Student: The target is a phage protein from Bacteroidales: MSTIIRKQVNAFNWIEVNDFSKIINRKKYDTATAELLLWEYIDTEKSEIAEWGYHKAVFLFQKKNGEFFSYMVGFDSLHIDNFLLITRHQLTPLSENETKDFVEKYGDGEDYEKIFGEVEE

The starting nanobody, numbered sequentially along its chain, is: QVQLQESGGGLVQAGGSLRLSCAASAAISDFSAVGWYRQAPGKERAAAAAASSLGYTLAADSVKGRFTISRDNAKNTVYLQMNSLKPEDTAVYYCAARLEDDVDIVYWGQGTQVTVSS

Predicted starting complex, target first:
Amino acid sequence: MSTIIRKQVNAFNWIEVNDFSKIINRKKYDTATAELLLWEYIDTEKSEIAEWGYHKAVFLFQKKNGEFFSYMVGFDSLHIDNFLLITRHQLTPLSENETKDFVEKYGDGEDYEKIFGEVEE
Amino acid sequence: QVQLQESGGGLVQAGGSLRLSCAASAAISDFSAVGWYRQAPGKERAAAAAASSLGYTLAADSVKGRFTISRDNAKNTVYLQMNSLKPEDTAVYYCAARLEDDVDIVYWGQGTQVTVSS
């Protein structure tokens, strides 16, 4: 069994997100061989609820060759044995600027500086 | 306004198989999730298996490897294939559907009895 995360995310719910791989533009993106840099379980913004459901998990990975990609997973409110039903996922290759935007949105200052180096106050 | 009708229940010996069907009066691709719940004698109704509109599935540990949920969007029908049935699978099985992610199950079928004899 190959799993990115299996974790209780609140008082009543667990998530289990398994490894995933996809070929995009003849390149392989594989969560099992890439380094996980950051992840978060969040409430979905109101404008995105129709697409992602009310909750999502977001993951940032870096391939061994240095390329970045995100893996995002949307959840239904329905659960079985306390595990939430996955309703959508998407793996997206990221440019450096898109990765910076991702980390600014979902991470904190320590995450950003760990990945990209110190920034001015 | 949306009606769900289960069929395929009955009496089966342990180790046997049944396939439950759930016909919907509306397109099942419009539901955020469809699934099967069951209520055994003296117990609360519990989810057995569910599928999202995009084909992701989830099953209770008690039925994993034995029960498979599937959909036929062209026939507006959801299926539950039940293999290796055990007496503890005896229950009334309900088809259920939800239209929007933020609500509990919105539509329920009337139920079909499954009885597994030893």

Tutor: All structures and outcomes here are computed predictions about the interface, and none has been checked by experiment.

Student: The first mutant combines Leu58 to Ser, Asp101 to Leu and Ile105 to Ala. In the binder's CDR2, Leu58 rests against target Ile80, Phe83 and Leu85. In CDR3, Asp101 contacts target Tyr54 and Asp76 and hydrogen-bonds to the backbone of Tyr54 and Ser77, while Ile105 grazes target Leu78.

Tutor: It is far inferior by the score. No reliable binding arrangement is predicted. Losing a hydrophobic contact or those hydrogen bonds could be responsible, but the mutations cannot be separated here.

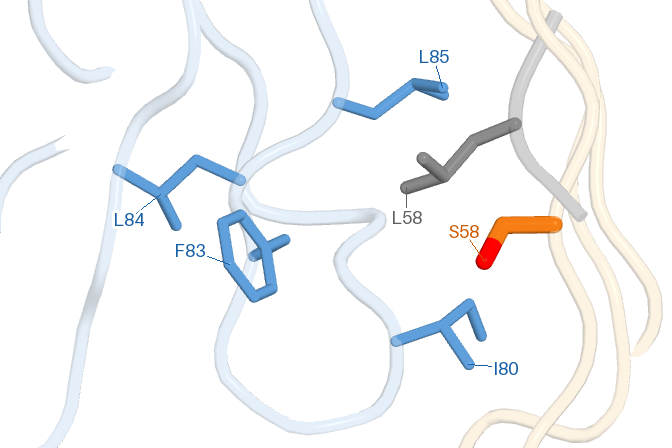
Leu58 to Ser, with the old side chain gray, the new one orange, and target Ile80, Phe83, Leu84 and Leu85 blue. Here and below, any dashes link polar atoms that lie close in one sampled model; only those that persist from model to model count as bonds in the text.

Student: What about Leu58 to Lys alone, at that same contact with target Ile80, Phe83 and Leu85?

Tutor: By the score, this is far inferior to the parent sequence. The binder again cannot be placed with confidence, probably because a charged group is costly to bury against a hydrophobic patch.

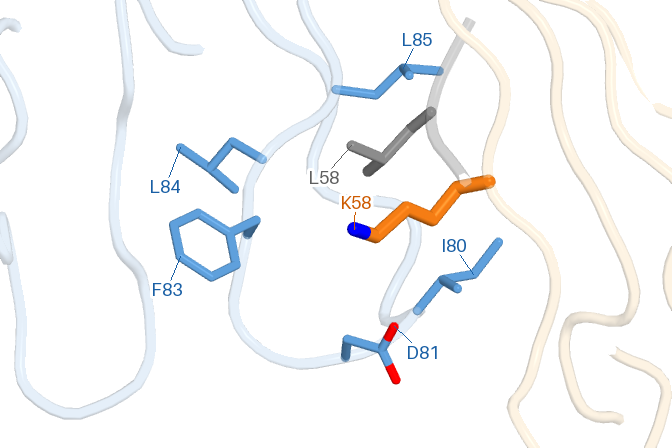
Leu58 to Lys, with target Ile80, Phe83 and Leu85.

Student: Arg98 in CDR3 forms a salt bridge with target Asp76 and touches Leu78. How does Arg98 to Leu fare?

Tutor: It is far superior by the score and becomes the parent sequence. Leu98 lies against target Asp76, while binder Val103 gains contacts with target Gly53 and Asp76 and a backbone hydrogen bond to Ser77. The shorter side chain may let CDR3 settle differently, outweighing the lost salt bridge.

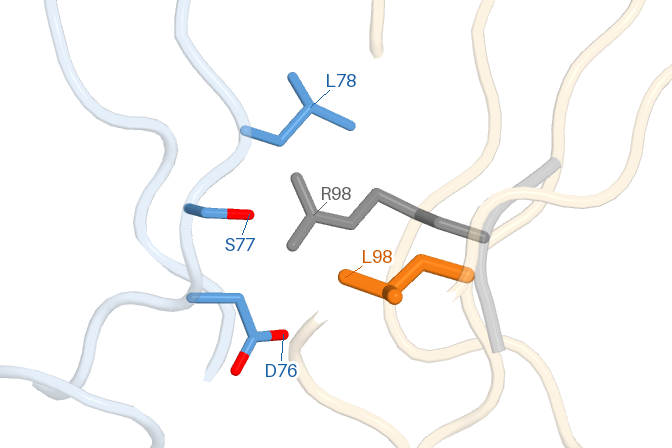
Arg98 to Leu, with target Asp76, Ser77 and Leu78.

Student: Next come Tyr56 to His, Leu58 to Phe and Leu98 to Phe together. Tyr56 in CDR2 hydrogen-bonds to target Tyr71 and His89 and touches Ile86. Leu58 covers the hydrophobic patch, and Leu98 meets target Asp76.

Tutor: The combination is far inferior by the score, and no dependable complex emerges. The phenylalanines may crowd their sites, or histidine may miss tyrosine's hydrogen bonds; no single mutation can be blamed.

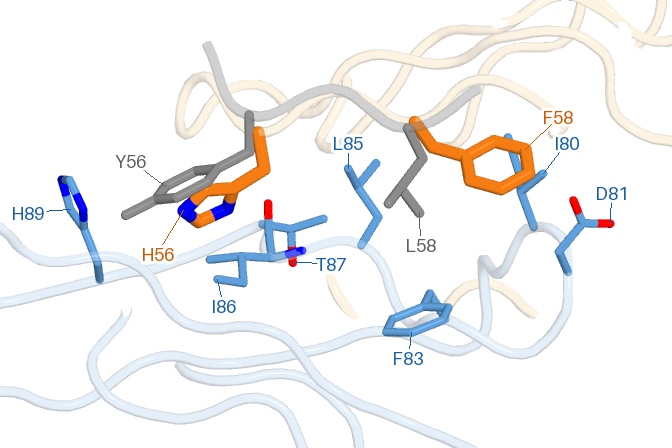
Tyr56 to His and Leu58 to Phe, laid onto the parent's pose, with target Ile80, Phe83, Ile86 and His89.

Student: Binder Asp101 now only brushes the target's helical Ala50. What does Asp101 to Ser do?

Tutor: That mutant is inferior by the score. Ser101 has no lasting target contact, and binder Val103 loses its contact with target Gly53. Aspartate may help shape the loop despite touching so little.

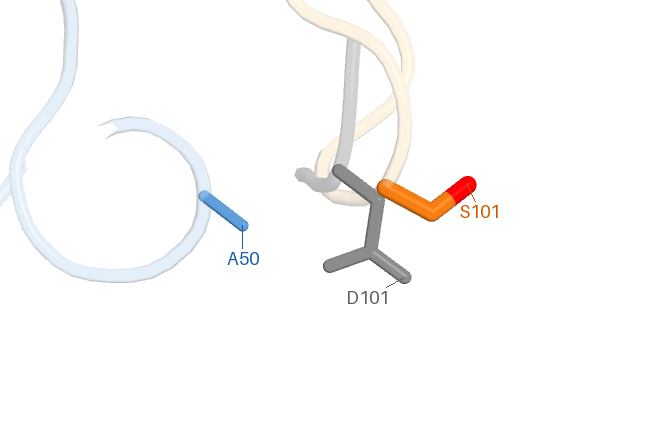
Asp101 to Ser, with target Ala50.

Student: And Ser32 to Phe in CDR1, where the serine just reaches target Asp76 and Thr87?

Tutor: By the score, it is inferior. Phe32 leans on target Thr87 and Arg88, but binder Ala50 loses contact with target Leu78. The ring may shift the binder, trading one contact for another.

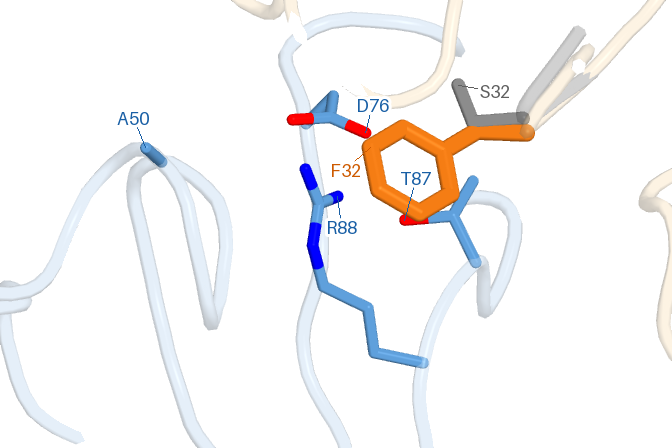
Ser32 to Phe, with target Asp76, Thr87 and Arg88.

Student: Consider Tyr56 to Glu, Ala59 to Val and Val103 to Leu. Tyr56 bonds to target Tyr71 and His89, and Ala59 in CDR2 skims target Ile80. Val103 touches target Ile49, Gly53, Tyr54 and Asp76, with its backbone bond to Ser77.

Tutor: Together they are far inferior by the score. Glu56 touches target Ile86 without either hydrogen bond, Val59 still only skims Ile80, and Leu103 retains just target Tyr54 and Asp76. The losses at binder positions 56 and 103 are both plausible causes.

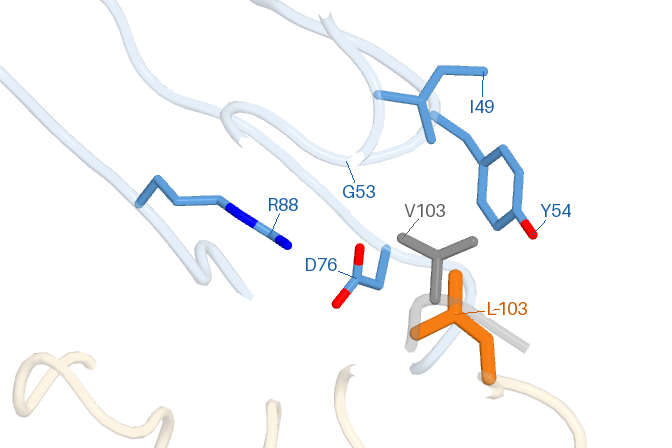
Val103 to Leu, with target Ile49, Gly53, Tyr54 and Asp76.

Student: Binder Leu54, in CDR2, lies along the target strand at Thr87, Arg88 and His89. What happens with Leu54 to Phe?

Tutor: The result is inferior by the score. Phe54 adds target Ile86, but binder Ser52 loses its contact with target Leu85 and its hydrogen bond to the Ile86 backbone. Binder Ala50 also leaves target Leu78. The extra bulk probably lifts neighboring CDR2 residues away.

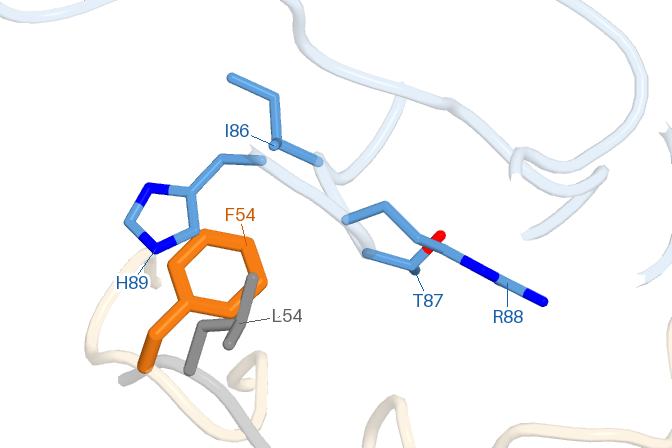
Leu54 to Phe, with target Ile86, Thr87, Arg88 and His89.

Student: What of Ile28 to Leu, Leu98 to Arg and Val103 to Pro? Ile28 in CDR1 has no stable target contact, Leu98 meets target Asp76, and Val103 occupies the site around target Tyr54.

Tutor: This mutant is about level by the score, so the parent sequence stays. Leu28 remains unengaged, and Arg98 touches target Asp76 without a salt bridge. Pro103 keeps target Ile49, Tyr54 and Asp76, and binder Ser32 gains target Thr87. Since leucine earlier outperformed arginine, the other mutations may be offsetting its removal.

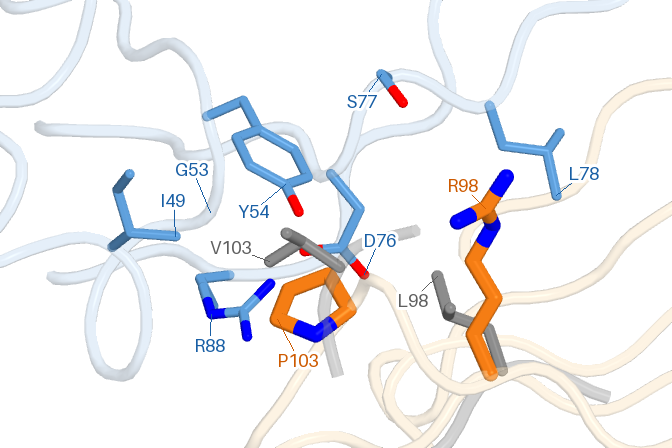
Val103 to Pro and Leu98 to Arg, with target Ile49, Tyr54, Asp76 and Leu78.

Student: Suppose the only mutation is Val103 to Ala, where valine contacts target Ile49, Gly53, Tyr54, Asp76 and Ser77.

Tutor: Alanine is inferior by the score. It merely grazes target Tyr54 and Ser77, and binder Asp104 loses its hydrogen bond to that tyrosine. A methyl group seems too small to fill the site.

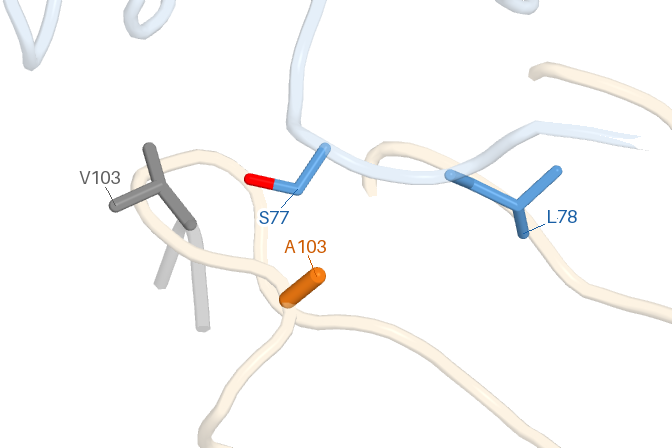
Val103 to Ala, with the old binder laid onto the new pose, beside target Ser77 and Leu78.

Student: And Val103 to Ile, starting from those same contacts?

Tutor: It too is inferior by the score. Ile103 keeps valine's packing partners but lacks the backbone bond to target Ser77. Its extra carbon may displace the loop, although the level proline mutant also lacks that bond, so this loss is an incomplete explanation.

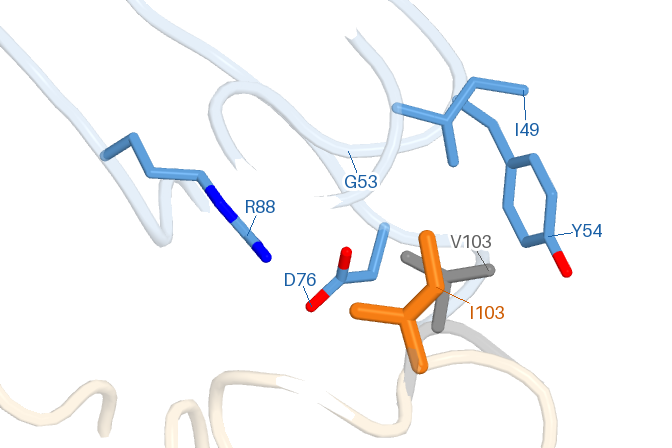
Val103 to Ile, with target Ile49, Gly53, Tyr54 and Asp76.

Student: Binder Leu58 still sits on target Ile80, Phe83 and Leu85. How does Leu58 to Tyr compare?

Tutor: The score marks it as inferior. Tyr58 loses target Leu85, binder Ala50 leaves target Leu78, and framework Asp61 loses its backbone bond to target Asp81. Binder Tyr37 and Val106 pick up contacts with target Leu78, suggesting that the larger, more polar ring shifts the whole binder.

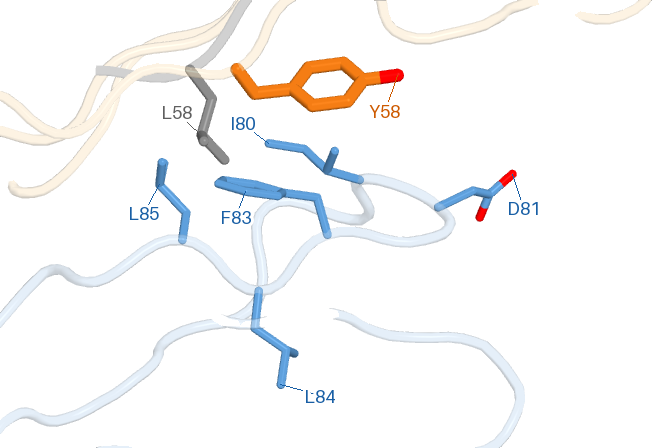
Leu58 to Tyr, with target Ile80, Asp81, Phe83 and Leu85.

Student: Now take Ser53 to Asn, Leu54 to Val and Val103 to Pro. Ser53 in CDR2 has no persistent contact, Leu54 touches target Thr87, Arg88 and His89, and Val103 holds its site around target Tyr54 and Asp76.

Tutor: This mutant is superior by the score, and all three mutations enter the parent sequence. Asn53 makes no steady contact, Val54 adds target Ile86, and Pro103 keeps only target Tyr54 and Asp76. Binder Ser32 gains target Thr87. Compact valine may suit the strand and proline may stiffen CDR3, but this mutant cannot apportion the credit.

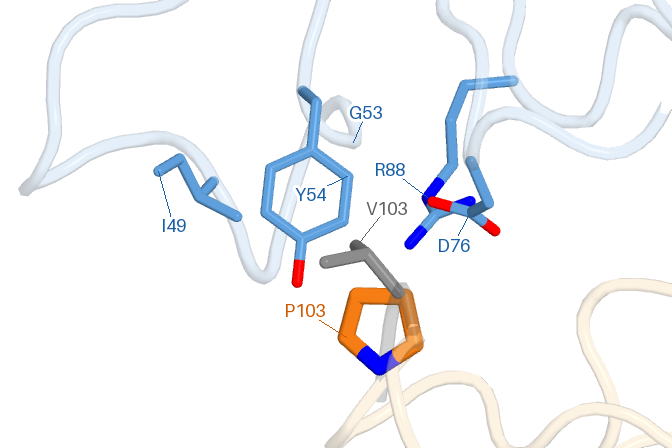
Val103 to Pro, with target Ile49, Gly53, Tyr54 and Asp76.

Student: Binder Ala50, in CDR2, touches target Leu78. What follows from Ala50 to Ile?

Tutor: It proves inferior by the score. Ile50 reaches target Leu78, His79, Ile80 and Leu85, yet binder Tyr56 loses target Val17 and binder Leu58 loses target Leu84. Isoleucine probably acts as a wedge, gaining contacts at its neighbors' expense.

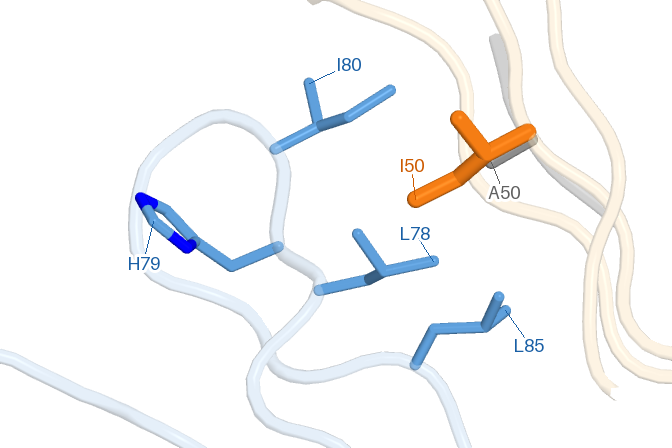
Ala50 to Ile, with target Leu78, His79, Ile80 and Leu85.

Student: What about Val54 to Leu, given that the binder's valine spans target Ile86 through His89?

Tutor: By the score, the reversal is inferior. Leu54 touches the same residues, but binder Tyr56 loses its hydrogen bond to target Tyr71. This isolates a benefit of valine, perhaps because its smaller size lets Tyr56 seat properly.

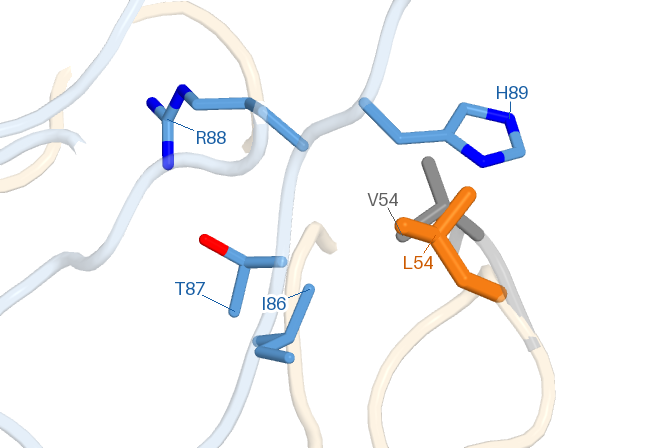
Val54 to Leu, with target Ile86, Thr87, Arg88 and His89.

Student: Another mutant joins Ala50 to Gly, Ser52 to Asp and Pro103 to Trp. Ala50 meets target Leu78, Ser52 touches target Leu85 and Thr87 and bonds to the Ile86 backbone, and Pro103 rests on target Tyr54 and Asp76.

Tutor: It is far inferior by the score. With no trustworthy placement, contacts cannot explain why. Lost packing at glycine, a buried aspartate and an oversized tryptophan are all possibilities.

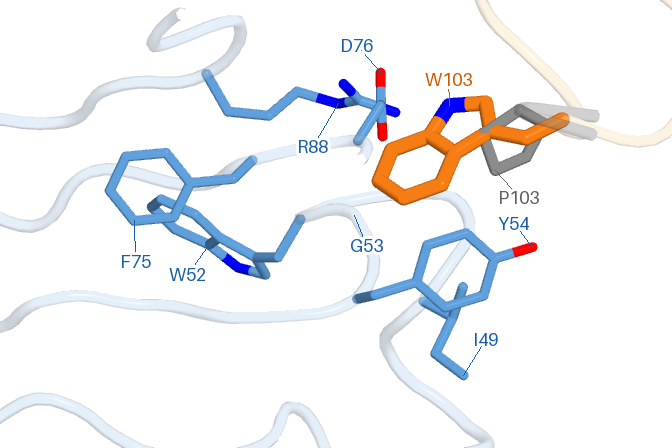
Pro103 to Trp, laid onto the parent's pose, with target Ile49, Trp52, Tyr54, Phe75 and Asp76.

Student: Which design is best overall?

Tutor: The one carrying Arg98 to Leu, Ser53 to Asn, Leu54 to Val and Val103 to Pro. It is far superior to the start by the score, with a confidently predicted interface. Its sequence is: QVQLQESGGGLVQAGGSLRLSCAASAAISDFSAVGWYRQAPGKERAAAAAASNVGYTLAADSVKGRFTISRDNAKNTVYLQMNSLKPEDTAVYYCAALLEDDPDIVYWGQGTQVTVSS

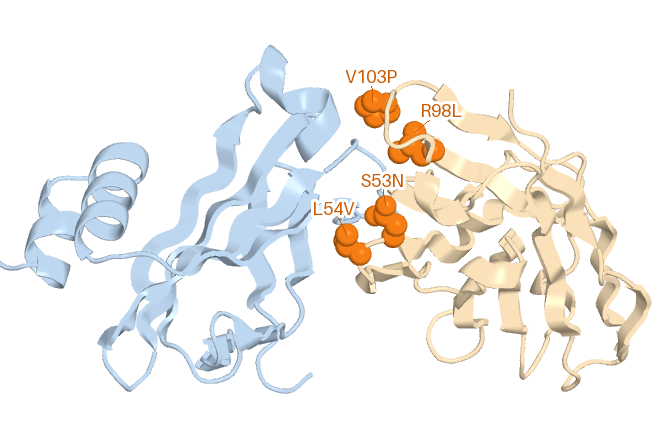
The whole final complex, with the target pale blue, the binder pale orange and side chains that differ from the start as orange spheres.

Student: So what does this target want from a binder?

Tutor: The predictions favor a close-fitting CDR2. That means leucine at 58 on the target's Ile80, Phe83 and Leu85 patch, small alanine at 50 against target Leu78, and compact valine at 54 along the strand. Serine at 52 bonds to the target's Ile86 backbone, and tyrosine at 56 to target Tyr71 and the Asn18 backbone, though neither is mutated alone.

In CDR3, they favor leucine at 98 beside target Asp76, aspartate over serine at 101, and proline or valine at 103 against target Tyr54, which binder Asp104 also hydrogen-bonds. In CDR1, serine at 32 bonds to target Asp76.

They disfavor lysine or tyrosine at binder position 58, alanine or anything bulkier than valine at 103, and added bulk at 32, 50 or 54, where new contacts tend to cost existing ones.